# Side-chain changes in a nanobody against a DUF1398 family protein

The starting design is a 119-residue nanobody modelled against a DUF1398 family protein from Bacillaceae, possibly a single domain of it. Every structure and effect on binding here is a computed estimate, plausible but unmeasured.

Target: MLDELSQRGINEYEIEVATGQATYKGVYKEFKTDSQVNLVVSDNFNRKKVLAAIANISLPFLAFLQEIAEAGIVSYRVLIQEKKVLYLGARGEEIEEQLKI

Starting design: EVQLLESGGGLVQPGGSLRLSCAASGRIDFIFIMAWFRQAPGKERELVSEIYGEDNSEYADSVKGRFTISRDNSKNTLYLQMNSLKPEDTAVYYCNALKLRKVYVESYWGQGTLVTVSS

Predicted complex (target, then binder):
């Protein structure tokens, strides 16, 4: 489930991996959260490592952020209506995940 | 796990005031929206007010100017100051928190605190 974010007026959000800071956006809402972590993002993009972290559905959120930071992901954006996630590396590398919601 | 515990409900006369509290405990990292909902007998649960970001707050039209949402991050506690209470404010009030997980959100609810406004 859910559309809970859509019901609260949010249609996308983006996570800065190094800080865990989120930017939430909707028609009448746009806001950022505080930084909650301080991670080092690797200079070495590793697509296989990103895909492994995505596939491990049991990872706690902090562990997920650590894994994709080590894999070179700078940020990811969740497009709620499209049900997809776009992961971005520092040199424009991109991985798309289709959500099975 | 997030645990939410409401307090401050009670019986009050019309025109009176109450202050609700919701103490959050457990794994409260990455909570990004907190809110008060209410459910009157025979009605659907409705959003009363929510707070997010750096003090952005929103209110249902029926409570604007009378209710104020706030939080104390040092105590991990959400408040709802309810002034100029009316009989139609009678309801069970629920605390709600949205927590970010990977690409999903989890929603947590308290068990509710009863507010009765009667003459």
């Amino acid at each position: 489930m859910l559309d809970e974010l859509s019901q609260r007026g949010i249609n996308e959000y983006e996570i800065e991996v190094a800080t865990g800071q989120a930017t939430y956006k909707g028609v009448y809402k746009e806001f950022k959260t505080d930084s909650q972590v301080n991670l080092v993002v690797s200079d070495n993009f590793n697509r296989k490592k990103v895909l492994a972290a995505i596939a491990n559905i049991s990872l706690p959120f902090l562990a997920f952020l650590q894994e994709i930071a080590e894999a070179g992901i700078v940020s990811y954006r969740v497009l709620i209506q499209e049900k997809k996630v776009l992961y971005l590396g520092a040199r424009g590398e991109e991985i798309e995940e289709q959500l099975k919601i | 796990e997030v645990q939410l515990l409401e307090s401050g409900g009670g019986l009050v006369q019309p025109g009176g005031s109450l202050r609700l509290s919701c103490a959050a405990s457990g794994r409260i990292d990455f909570i990004f929206i907190m809110a008060w909902f209410r459910q009157a007998p025979g009605k659907e649960r409705e959003l009363v007010s929510e707070i997010y970001g750096e003090d952005n707050s929103e209110y249902a039209d029926s409570v604007k100017g009378r209710f104020t949402i706030s939080r104390d991050n040092s105590k991990n506690t959400l408040y709802l100051q309810m002034n100029s209470l009316k009989p139609e404010d009678t309801a069970v009030y629920y605390c709600n928190a949205l927590k970010l997980r990977k690409v999903y959100v989890e929603s947590y609810w308290g068990q509710g605190t009863l507010v009765t406004v009667s003459s």

Residues are numbered sequentially along each chain, without an antibody numbering scheme. The binder's CDR3 runs from a target helix bearing E4, L5 and R8 to a hydrophobic surface around target Y13, F61 and F64. CDR1 lies against target Y24, F31 and Q36, while CDR2 offers E50 and E58 to the target's positive R8 and K29.

Each candidate is made from, and compared with, the best design so far, called the template. All changes are in the binder.

## CDR3 along the target's strands and helix

Candidate 1 combines L100Q and Y104W and scores above the starting design. L100 packs against target Y13, I15 and F61. Glutamine keeps those contacts and hydrogen bonds to Y13 and Y24, suggesting that an amide suits this partly polar site. W104 gains contact with target M1 and a backbone hydrogen bond to Y13. Either change could be responsible, and both enter the template.

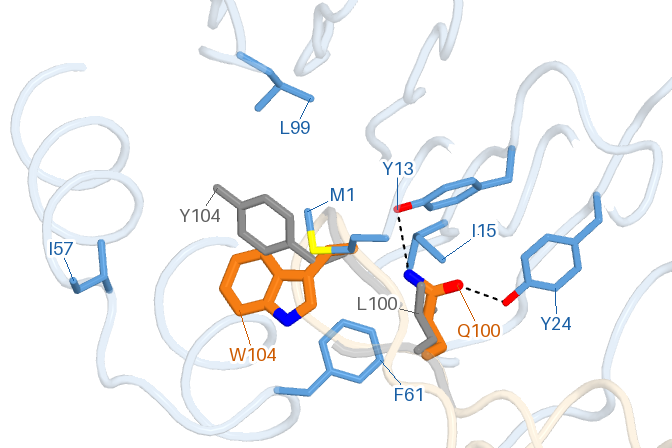
L100Q and Y104W near target M1, Y13, Y24 and F61, with old side chains gray, new ones orange and target residues blue. Dashes in these pictures mark polar contacts in a single prediction; a bond that most other predictions lack is treated as absent in the text.

With L98I and S107D, candidate 2 has weaker predicted binding. Isoleucine meets target R8 as leucine does. Aspartate, however, replaces the serine's hydrogen bond to target E4 with a like-charge approach, the likelier cost.

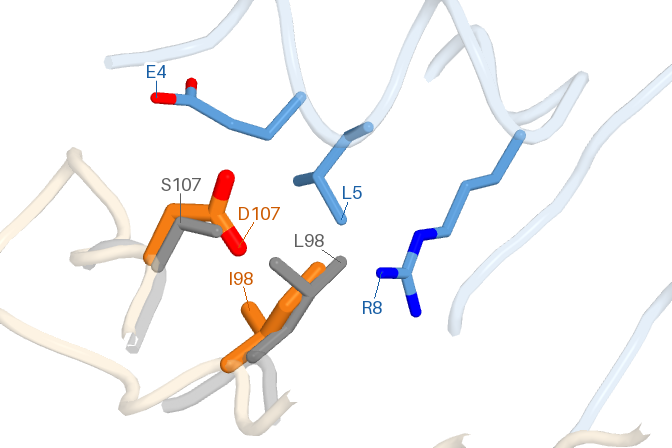
L98I and S107D beside target E4, L5 and R8.

## CDR1, CDR2 and the helix edge

Candidate 3, F32W with Y52Q, is far inferior by the score. Tryptophan keeps target Y24 but trades L5 and F31 for T33 and Q36, and glutamine gives up the tyrosine's contact with K29. Binder F30 also loses its backbone hydrogen bond to target Q36, so the larger ring may displace CDR1.

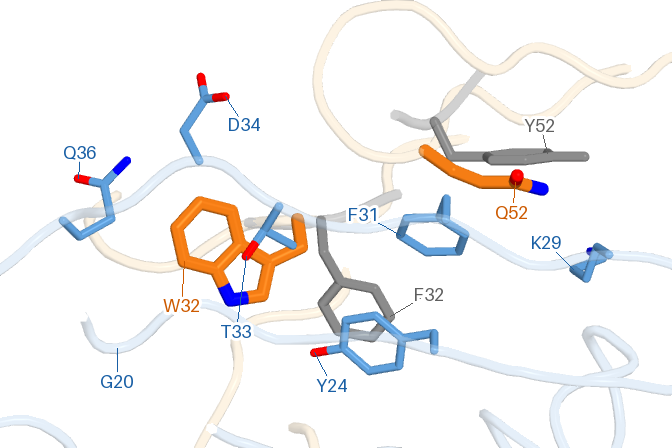
F32W and Y52Q among target Y24, K29, F31, T33 and Q36.

G53Y and V105T, in candidate 4, are predicted to be highly damaging. Where glycine only grazes the target, tyrosine contacts F31, K32 and T33 and hydrogen bonds to D34. Threonine keeps target L5 and adds a bond to the M1 backbone. These gains do not explain the result, though the CDR2 turn may need glycine's flexibility.

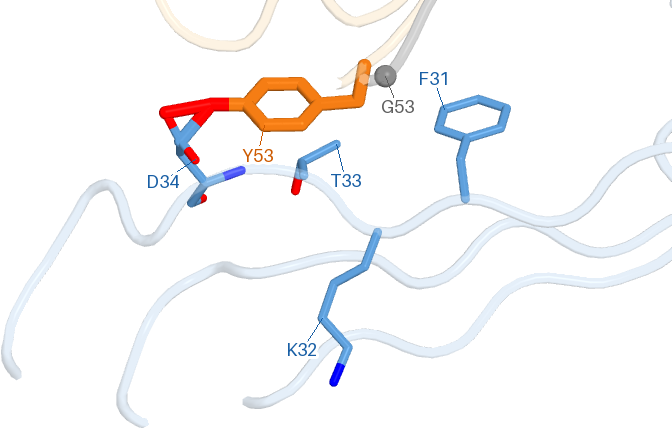
G53Y beside target F31, K32, T33 and D34.

Predicted affinity falls sharply for candidate 5, which carries D29H and N96W. Position 29 hardly engages the target in either form. Tryptophan replaces the hydrogen bond from N96 to target R8 with packing, while binder F37 and L98 lose that arginine, as if crowded out.

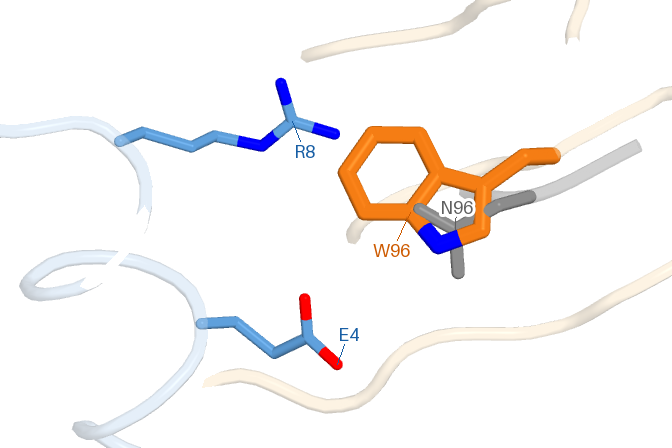
N96W near target E4 and R8.

## The CDR3 tip and its flanks

Candidate 6 brings together F30R, L98F, V103S and S107A and scores below the template. V103 sits against target Y76, V78 and V85 with a backbone hydrogen bond to Y13, whereas the small, polar serine makes only glancing contact. R30 and A107 forfeit hydrogen bonds to target Q36 and E4, respectively. F98 covers more of the helix, apparently without compensating.

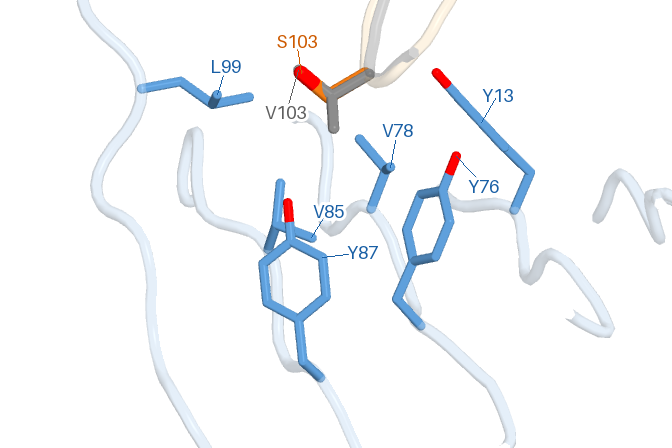
V103S facing target Y13, Y76, V78 and V85.

R101V and V103M are predicted to be tolerated in candidate 7, which scores about level and leaves the template unchanged. Position 101 is peripheral with either residue. Methionine retains the backbone bond to target Y13 and the contact with V85, exchanging Y76 and V78 for L99, so this patch seems to accept more than one hydrophobic shape.

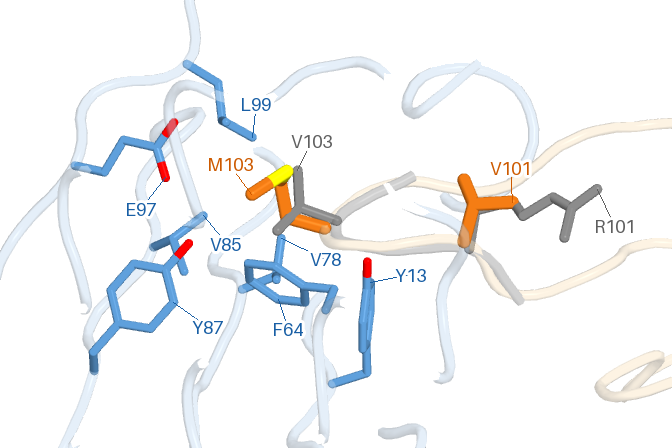
V103M and R101V near target Y13, F64, V85 and L99.

Candidate 8, with G53Y, N96S, L98V and S107A, is inferior by the score. Tyrosine now rests on target T33 and D34. The three shorter residues loosen the hold on the helix: S96 loses the hydrogen bond to target R8, V98 scarcely reaches it, and A107 touches E4 without bonding. The individual costs cannot be separated.

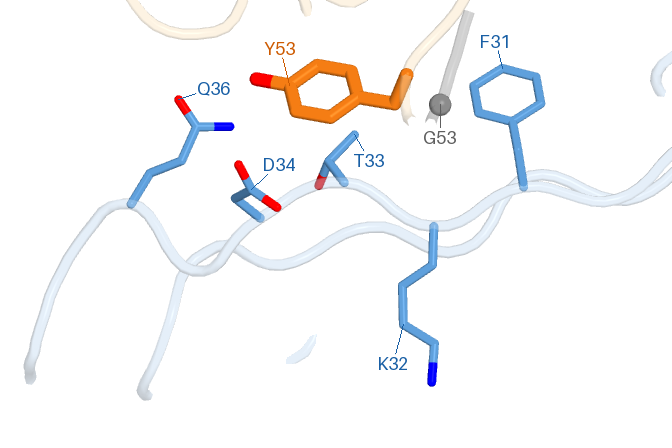
G53Y near target T33, D34 and Q36.

## Around target R8, K29 and Y24

Candidate 9 pairs E50Y with Q100K and scores far below the template. The changes remove the glutamate that forms salt bridges with target R8 and K29, and the amide that bonds to Y13 and Y24. Either loss could matter, but the modelled placement is too uncertain to reveal new contacts.

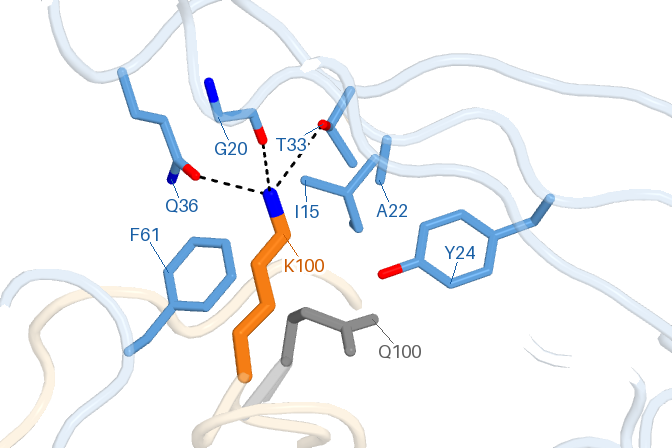
Q100K with target I15, Y24 and F61.

Predicted binding is weaker with I33M and V105D in candidate 10. Methionine extends the isoleucine's contact with target F31 to R8 and K29. Aspartate still touches target L5 but puts a negative charge near E4. That repulsion may contribute, as may binder Q100 losing its hold on target Y13 and I15.

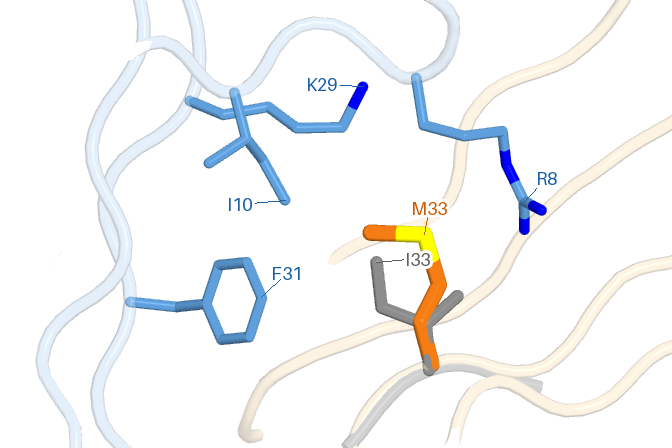
I33M beside target R8, K29 and F31.

## Target F61, F64 and the aromatic strands

F32N and K102P, in candidate 11, are predicted to be advantageous. Asparagine gives up the phenylalanine's contacts with target L5 and F31 but hydrogen bonds to Y24 and Q36. Proline loses the lysine's contacts with target I54, keeps F64 and the backbone bond to Y76, and adds F61. Its ring plausibly suits this nonpolar site and stiffens the loop, although neither change is tested alone. Both join the template.

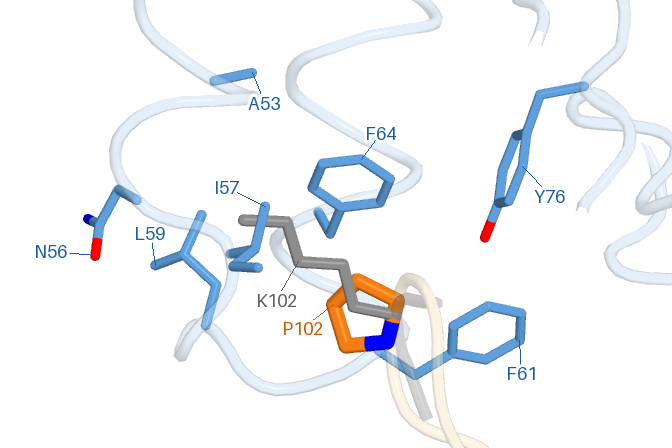
K102P against target L59, F61, F64 and Y76.

Candidate 12, Y52L with R101Q, leaves predicted affinity essentially unchanged and is not adopted. Leucine keeps the tyrosine's contacts with target Y24 and F31 and swaps I10 for K32 and T33. Glutamine bonds to the target backbone at F61, where arginine uses S58 and L59. The exchanges appear roughly equivalent.

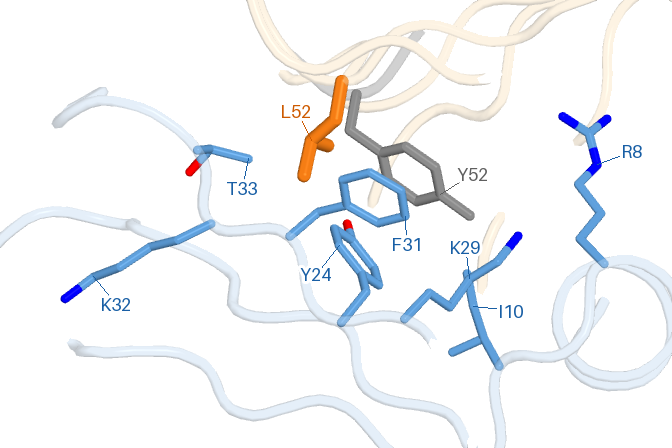
Y52L among target Y24, F31, K32 and T33.

For Y52R and V105T, candidate 13, predicted affinity falls. Arginine retains target F31, loses I10 and Y24, and brings a positive charge close to K29, a probable penalty. Threonine, like valine, touches target L5 and bonds to the M1 backbone.

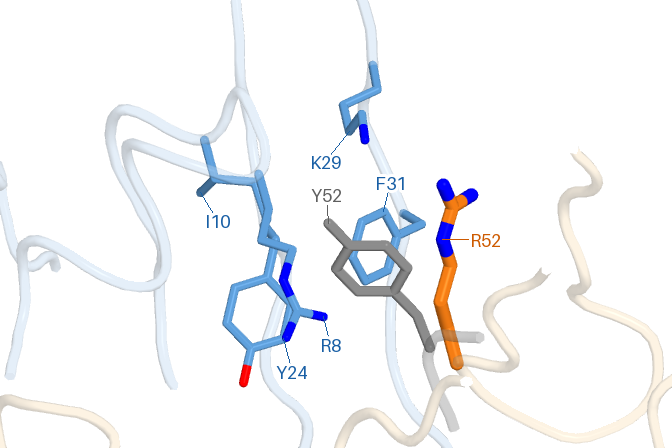
Y52R near target Y24, K29 and F31.

Candidate 14 introduces N32V, R101M, W104Y and V105A and is superior by the score. V32 exchanges hydrogen bonds for nonpolar contact with target Y24 and F31, and binder F30 regains its backbone bond to target Q36. M101 loses the arginine's bonds to the target backbone. Y104 drops target M1 and I57 but keeps its backbone bond to Y13, and A105 keeps L5 while losing the M1 bond. Better seating of CDR1 is a possible explanation, though the contacts do not settle it. All four are carried forward.

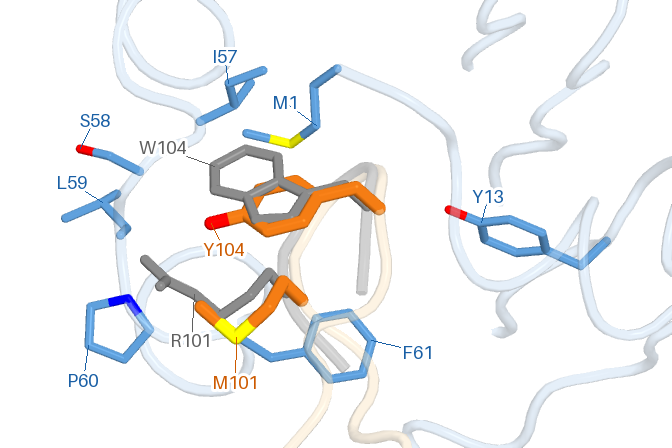
W104Y and R101M near target M1, Y13, I57 and L59.

## Contacts at target Y13 and Q36

With F30L, Y52V, Q100L and Y104L, candidate 15 has much weaker predicted binding. L100 loses both of the glutamine's hydrogen bonds and touches only target F61. L30 lacks the backbone bond to target Q36, V52 misses K29, and binder E58 loses its salt bridge to that lysine. New contacts from L104 to target M1 and L2 seem insufficient to offset this.

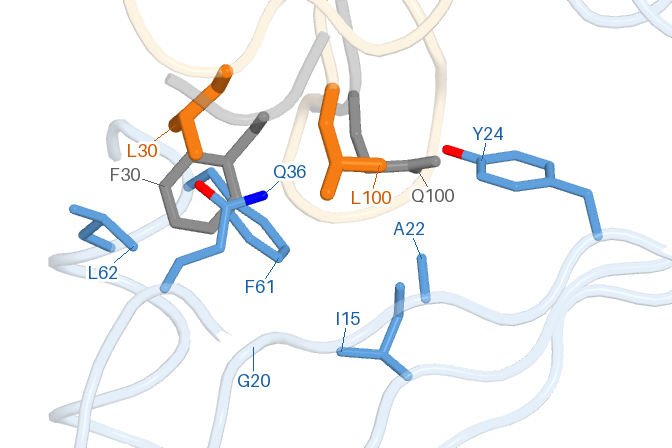
Q100L and F30L near target Y24, Q36, F61 and L62.

Candidate 16, D29F with Q100L, scores below the template. Position 29 stays marginal. Leucine packs against target Y13, Y24 and F61 but cannot bond to the tyrosines, and binder V103 loses its backbone bond to target Y13. Together with candidate 1, this points to the value of glutamine here.

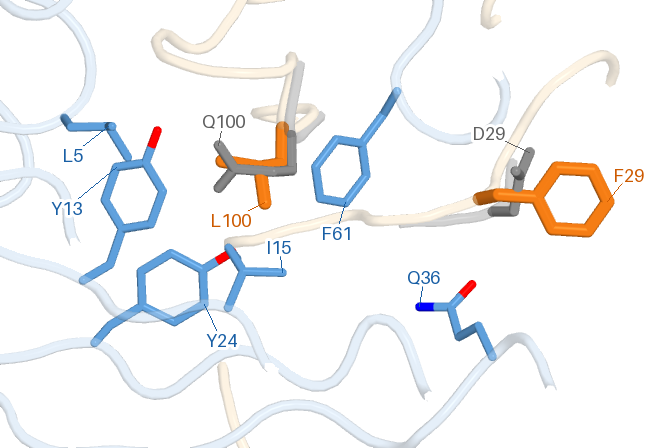
Q100L and D29F with target Y13, Y24, Q36 and F61.

## The charged rim

G53R and S107W are predicted to be severely damaging in candidate 17. Arginine adds a salt bridge to target D34, and tryptophan extends the serine's contact with E4 to R8 and bonds to the E4 backbone. Meanwhile, binder F30, V32 and I33 lose interactions with target Q36, F31 and R8, respectively, suggesting that the added bulk shifts CDR1.

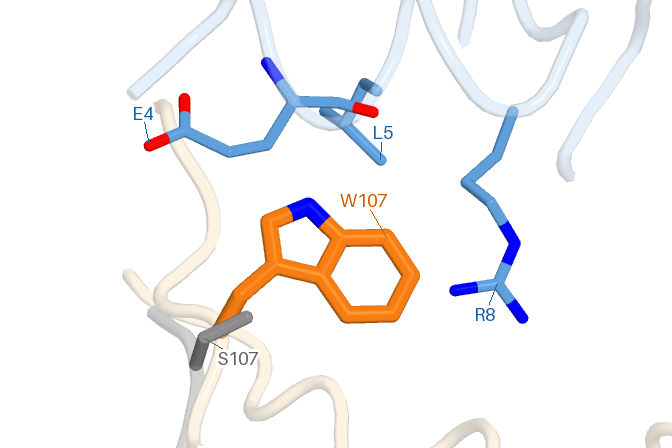
S107W against target E4, L5 and R8.

Candidate 18 carries I31D, I33E, E50K and S107D and is far inferior by the score. Position 31 remains peripheral. E33 loses target F31 but takes over the salt bridges to R8 and K29, while K50 places like charge near K29 and binder E58 loses its bridge. D107 pairs with target R8 yet sits close to E4. The new attractions apparently fail to outweigh the repulsions.

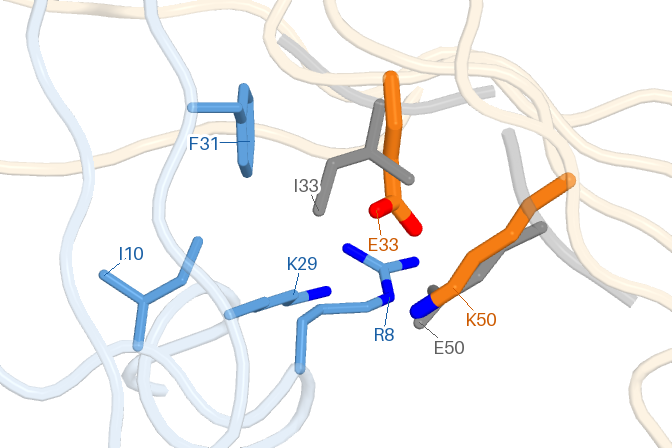
I33E and E50K near target R8, K29 and F31.

## The final complex

Candidate 14 is the best design, scoring far above the start with a confidently predicted interface. Its net changes are F32V, L100Q, R101M, K102P and V105A, with position 104 back to tyrosine.

Final design: EVQLLESGGGLVQPGGSLRLSCAASGRIDFIVIMAWFRQAPGKERELVSEIYGEDNSEYADSVKGRFTISRDNSKNTLYLQMNSLKPEDTAVYYCNALKQMPVYAESYWGQGTLVTVSS

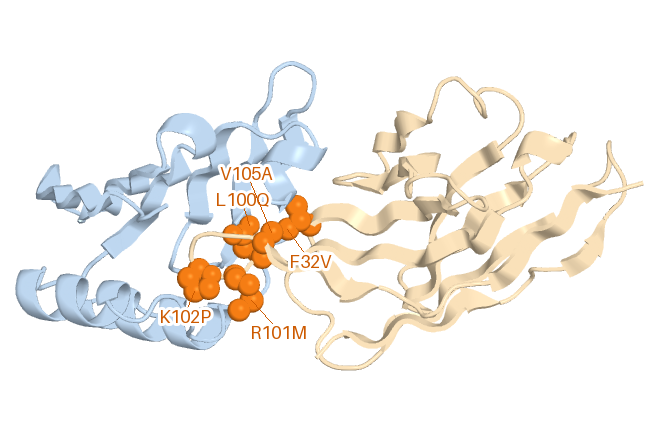
The whole final complex, with the target pale blue, the binder pale orange and side chains that differ from the start as orange spheres.

## What the predictions favor

Because changes come in groups, preferences at single positions are inferences. In CDR3, the predictions favor glutamine at 100 to bond with target Y13 and Y24, proline at 102 against target F61 and F64, and a hydrophobic residue at 103 near target V85. Backbone bonds from binder 102 to target Y76, and from 103 and 104 to target Y13, hold this segment in place. Position 101 is permissive.

Along the target helix, they favor N96 to bond with R8, L98 and a small nonpolar residue at 105 against L5, and serine at 107 beside E4. Acidic E50 and E58 complement target R8 and K29. Binder F30 covers target Q36 and F61, while compact hydrophobic residues at 32 and 33, and tyrosine or leucine at 52, cover the surface around target F31.

The features to avoid are acids near target E4, bases near target K29, large replacements for binder G53, and tryptophan at binder 32, 96 or 107. Each appears only in lower-scoring candidates, even when it adds contacts.